Side-chain replacements in a minibinder against a plant leucine-rich repeat protein

The target is a leucine-rich repeat-containing N-terminal plant-type domain-containing protein from Solanoideae.

Target sequence: MDCVKLVFFMLYTFLCQLAFSSSSPHLCPIDQALSLLQFKNMFNINPNASDYCYDISTGVEIQSYPRTLFWNKSTDCCSWDGVHCDKMIGLVIELDLRCSQLQGKFHSNGSLFQLFNLKRLDLSFNNFTGSLISPKFGEFSSLMHLDLLDSGFTGIIPSEICHLSKLRSAYLD

Starting binder: MKKKKVYVFSSDKKLAEKYAKIALKYMKEGQEIILDLESVLGGRIKVTFPKKGIEFIVKPEDFEQVLKLMQ

Modelled complex:
């Protein structure tokens, strides 16, 4: 990992945590926090897993950084980088791990699928090589956006994804 | 009488005709599909079903599968 990029990442996440710690009256449910930590632990952080990220429409390069690195049980998961919660009920509704240096096999029995309230899931530009697109993505009944581009997912697109009634976009590699 | 409507954005007319023919093969009457071969990079196709309000970005080899699944 580039030392300059790491320093900027740590400063950025530190400033974001300070801003959120003073303003959020809602706490992430402990079961969702534990599910996210279990999900993070399926992977190694490897800068090479996200060594070329770009906006699919413009080609503009996107800088990678390890968004899960500072996820910590002692903090509110709604304050974690890439994690966004519903302001009224505190449930996790968005997970943005685009270009997050994640490397490892994406298992269909993973804890991610316990986040039943997800509206947006972005796992693009990571390295899940050898992983199939799981039919369990169809269990996210509120899902509006799914992005799996350039993440090593292969195989048949499960019909369960196409049956998601609220889905507006599915970017599948 | 309802028509099938395919709109293709492509700088390559032969490629546009190829994908339009594939789309028409799987479409039902009254369906509308927008194929965008230009606005996304990496050889991908953006496939929009405007009446259903959903768009896909896929590689060409997955295009027919998306059409079949959206029937």
């Amino acid at each position: 990992m580039d030392c300059v990029k790491l320093v900027f990442f740590m400063l950025y996440t530190f400033l974001c945590q300070l801003a959120f710690s003073s303003s959020s009256p809602h706490l992430c449910p402990i079961d969702q926090a534990l599910s996210l930590l279990q999900f993070k632990n399926m992977f190694n952080i490897n800068p090479n897993a996200s060594d070329y990220c770009y906006d699919i429409s413009t080609g503009v390069e996107i800088q990678s950084y390890p968004r899960t690195l500072f996820w910590n049980k002692s903090t509110d998961c709604c304050s974690w980088d890439g994690v966004h919660c519903d302001k009224m009920i505190g449930l996790v509704i968005e997970l943005d791990l685009r270009c997050s240096q994640l490397q490892g096999k994406f298992h269909s029995n993973g804890s991610l699928f316990q986040l039943f309230n997800l509206k947006r899931l972005d796992l693009s530009f990571n390295n899940f090589t050898g992983s199939l697109i799981s039919p369990k993505f169809g269990e996210f009944s509120s899902l509006m956006h799914l992005d799996l581009l350039d993440s090593g997912f292969t195989g048949i697109i499960p019909s369960e994804i196409c049956h998601l009634s609220k889905l507006r976009s599915a970017y599948l590699d | 009488m309802k028509k099938k409507k395919v709109y293709v954005f492509s700088s390559d007319k032969k490629l546009a005709e190829k994908y339009a023919k594939i789309a028409l093969k799987y479409m039902k009457e009254g369906q509308e599909i927008i194929l965008d071969l230009e606005s996304v990079l990496g050889g991908r196709i953006k496939v929009t079903f405007p009446k259903k309000g959903i768009e896909f970005i896929v590689k060409p080899e997955d295009f027919e599968q998306v059409l079949k699944l959206m029937q």

All structures here are predictions, and every change in binding is a computer's assessment of them, with nothing measured.

The first mutant combines R44H and E55D. The binder's loop residue R44 forms salt bridges with target D150 and D173, hydrogen-bonds to Y54 and touches I56 and L149. Its strand residue E55 pairs through the backbone with target R168 and A170, rests against S169 and Y171, and hydrogen-bonds to Y171. The mutant ranks worse than the start, which remains the working design. Histidine keeps only the I56 contact, while the shorter aspartate preserves the pairing but loses Y171. Either loss could be responsible.

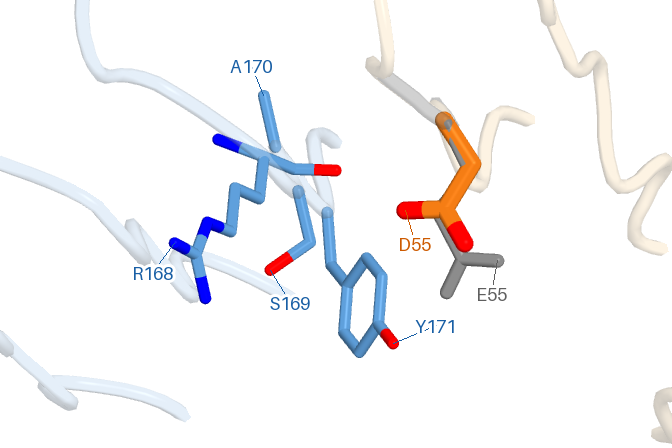
E55D beside target R168, S169, A170 and Y171, with the old side chain gray, the new one orange and target residues blue. Here and below, any dashes link polar atoms that lie close in one sampled model; a bond that most other predictions lack is treated as absent in the text.

R44I changes the same salt-bridging arginine by itself. Computed binding goes down. Isoleucine touches target I56 and D173 but forms no salt bridges, and binder L41 loses its hold on I56. A hydrocarbon side chain is probably a poor partner for this acidic patch.

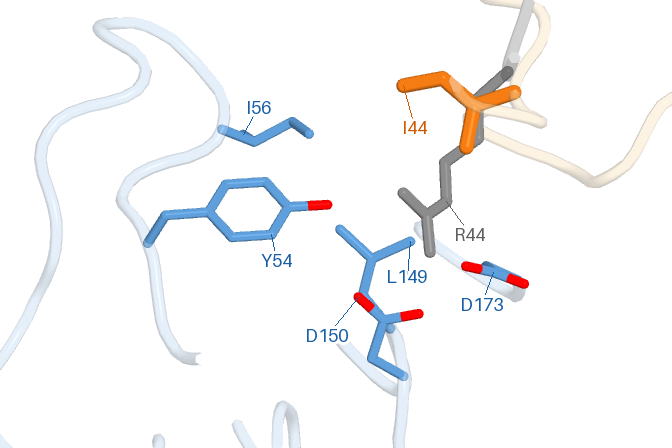
R44I with target Y54, I56, L149, D150 and D173.

V40I and L41R alter neighboring loop residues that both lie against target I56, with L41 also making a backbone hydrogen bond to it. This mutant ranks better and becomes the working design. I40 keeps its I56 contact, while R41 trades that residue for hydrogen bonds to target Y52 and the G59 backbone and a contact with Y54. Elsewhere, binder D62 meets target I157 and R44 leaves I56. Arginine's reach and hydrogen-bond donors may suit this target loop, though the two replacements cannot be credited separately.

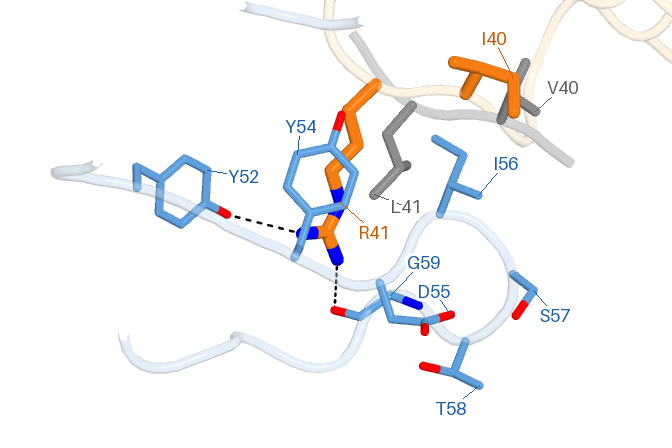
L41R and V40I along the target loop containing Y52, Y54, I56 and G59.

R44E comes paired with I54V. Binder R44 still bridges to target D150 and D173 and touches L149, while binder I54, on the strand, leans against target L167 and R168. The pair lowers computed binding. Valine keeps both of isoleucine's partners, but glutamate puts a negative charge near the two aspartates, making repulsion the likelier cause.

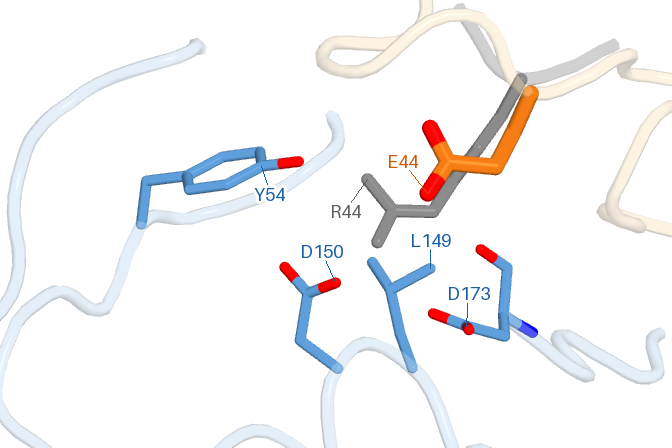
R44E with target Y54, L149, D150 and D173.

Next come I57F and M70L. Binder I57 pairs through its backbone with target A170 and L172 and lies against Y171, and M70, on the second helix, touches target C162. The result ranks far worse. F57 keeps the old contacts and adds L149, and L70 still meets C162. However, binder I40 loses target I56, and R41 loses Y52 and Y54. The bulkier ring may displace the binder's loop, although a role for M70L cannot be excluded.

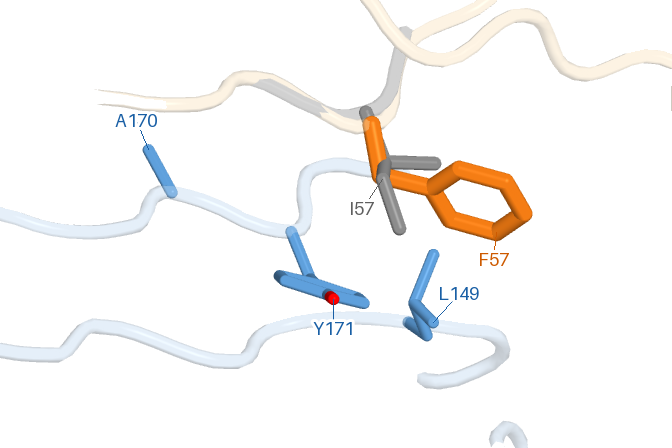
I57F near target L149, A170 and Y171, with the old binder laid onto the new pose.

I57R replaces that strand isoleucine beside target Y171 with no accompanying change. Computed binding falls steeply. Arginine retains the pairing and Y171 and reaches target I56, but I40 loses I56 and R41 loses its bond to the target's G59 backbone. Both larger residues at position 57 coincide with a disturbed loop, which suggests that room here is limited.

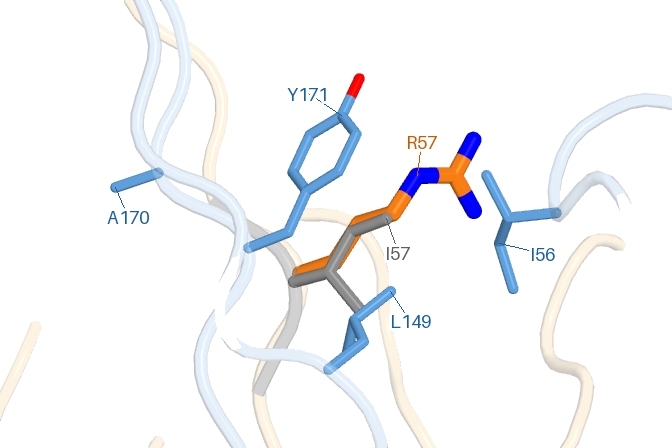
I57R with target I56, L149, A170 and Y171.

R44G and Q65F change the arginine at the acidic patch and a helix glutamine that touches target I156 and I157 and hydrogen-bonds to the I157 backbone. Together they rank worse. G44 offers only a backbone hydrogen bond to D173, and F65 keeps only a contact with I157. Binder I40, L69 and M70 also lose contacts. The missing salt bridges fit the other results at position 44, but phenylalanine may contribute.

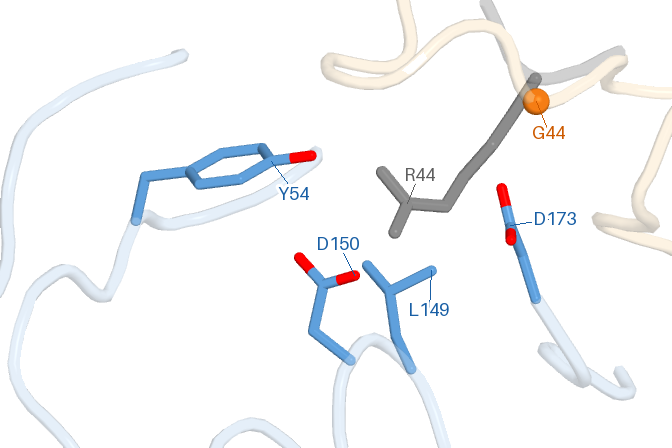
R44G with target Y54, L149, D150 and D173.

V58Y enlarges a strand valine that only grazes target I157 and L172. Computed binding goes down. Tyrosine settles against I157, while binder Q65 loses its side-chain contact there. The ring may be crowding its neighbors more than filling empty space.

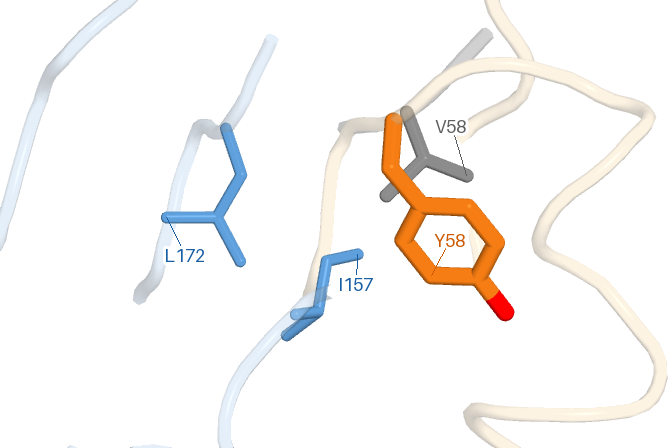
V58Y near target I157 and L172.

K3I replaces a lysine near the binder's N-terminus that has no lasting contact with the target. The mutant ranks better, so I3 joins the working design. Isoleucine makes no lasting contact either, and the interface does not explain the gain.

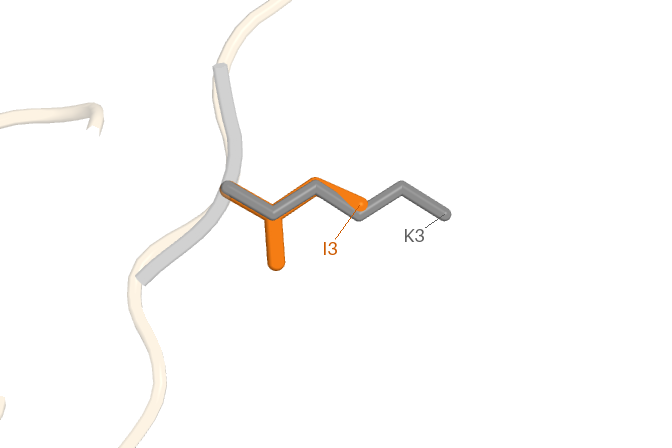
K3I, with no target residue close enough to be drawn.

G53R adds a side chain to a strand glycine that just brushes target L167 and R168. The ranking is about the same, and glycine stays. The new arginine sits near the like charge of R168, apparently with little net cost or benefit.

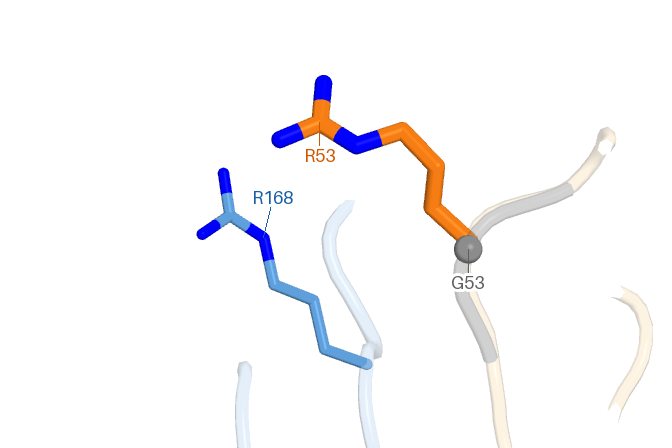
G53R beside target R168.

E55D now appears with K59G. Binder E55 engages target S169 and Y171 along the paired strand, and K59, in the following loop, rests against target D173. This combination ranks worse. D55 keeps only its backbone pairing, and G59 scarcely reaches D173. Both mutants containing D55 lose Y171, hinting that glutamate's length matters, but neither tests it alone.

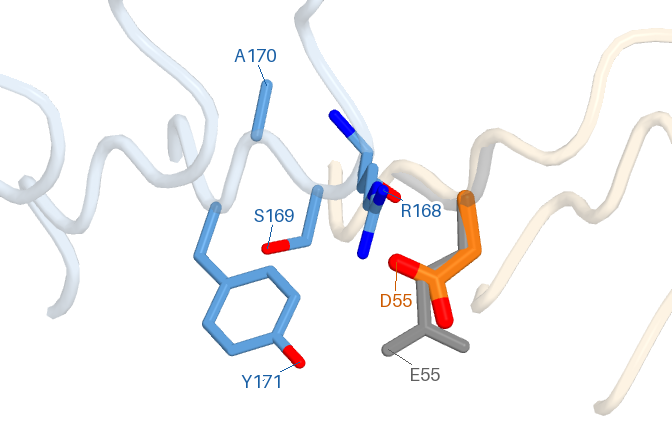
E55D with target R168, S169, A170 and Y171.

Q65A trims the helix glutamine that lies against target I156 and I157 and bonds to the I157 backbone. Computed binding holds roughly steady, and the working design keeps Q65. Alanine has no persistent target contact, so the glutamine's interactions seem to add little.

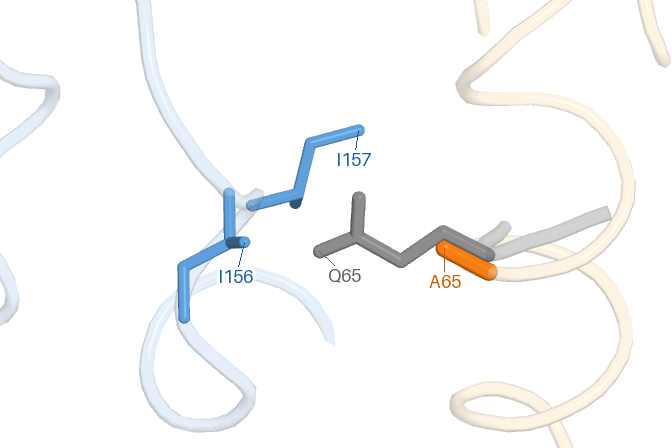
Q65A near target I156 and I157.

R41T shortens the loop arginine that touches target Y54 and hydrogen-bonds to Y52 and the G59 backbone. It ranks worse. Threonine gives up those partners and bonds to the backbone of target I56, much as the original leucine did. Binder R44 gains a bond to Y54 but loses L149. This supports the idea that arginine's reach helps at position 41.

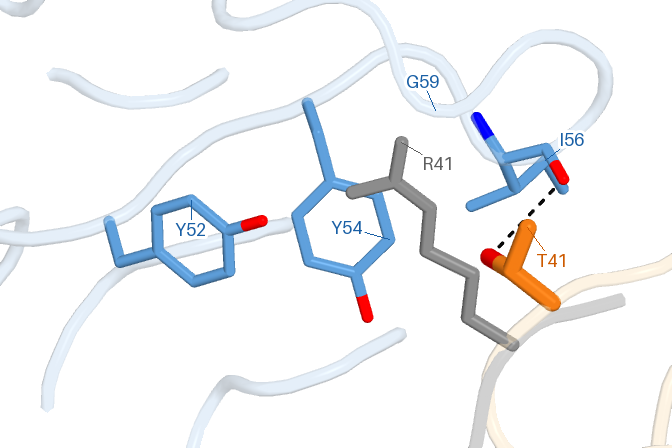
R41T with target Y52, Y54, I56 and G59.

F56L and V58T both lie on the pairing strand, where F56 rests against target C162 and A170 and V58 skims I157 and L172. Computed binding drops sharply. L56 no longer reaches C162, while T58 remains only marginally in contact. Binder E55 also loses S169, and Q65 its side-chain contact with I157. Losing the aromatic ring is a plausible cause, but so is placing a polar threonine near hydrophobic residues.

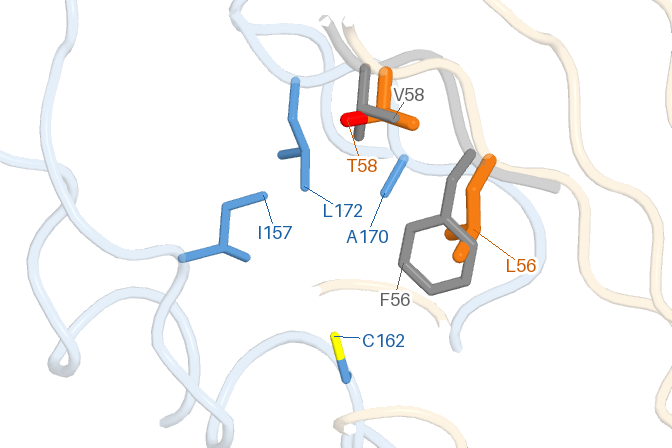
F56L and V58T with target I157, C162, A170 and L172.

D62K reverses the charge of a helix aspartate that touches target I157. The mutant ranks better and becomes the working design. Lysine keeps I157, reaches D173 and hydrogen-bonds to the backbones of target G155 and D173. Binder R41 exchanges its bonds to Y52 and G59 for one to the target's T58 backbone, and R44 bonds to Y54. A long, positive side chain probably suits these backbone oxygens and the nearby acid better than aspartate does.

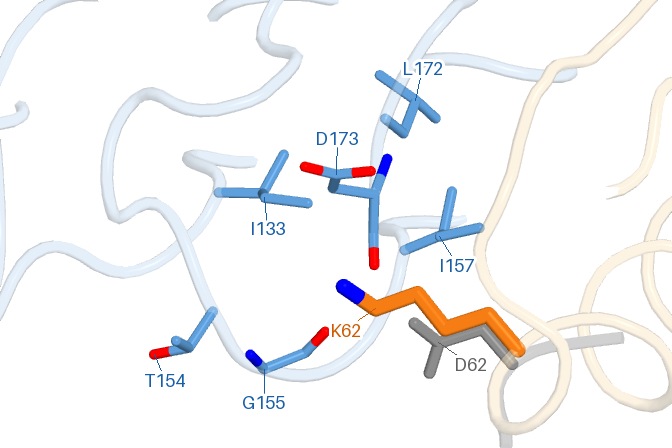
D62K with target G155, I157, L172 and D173.

The best design overall carries K3I, V40I, L41R and D62K. It ranks far better than the start, and its interface is predicted with confidence.

Final binder: MKIKKVYVFSSDKKLAEKYAKIALKYMKEGQEIILDLESIRGGRIKVTFPKKGIEFIVKPEKFEQVLKLMQ

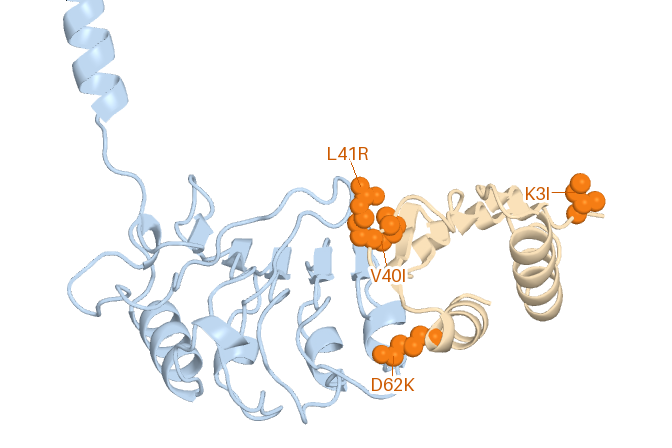
The final complex, with the target pale blue, the binder pale orange and side chains that differ from the start as orange spheres.

The predictions favor a binder strand that pairs with target R168, A170 and L172 through positions 55 and 57. Backbone pairing alone is not enough, since it survives in mutants that rank far worse. Position 57 prefers isoleucine to larger residues, and 58 prefers valine to tyrosine. Evidence from paired replacements also favors a long glutamate at 55, reaching target Y171, and phenylalanine at 56, against C162 and A170. Binder L69 and M70 add hydrophobic contact around target C162, while position 65 tolerates alanine.

Around that strand, the predictions favor long, positive side chains: R44 at target D150 and D173, K62 near G155 and D173, and R41 along the target loop from Y54 to G59, with I40 against I56. The changes to avoid are removing or reversing the charge at 44, shortening 41, and adding bulk at 57 or 58.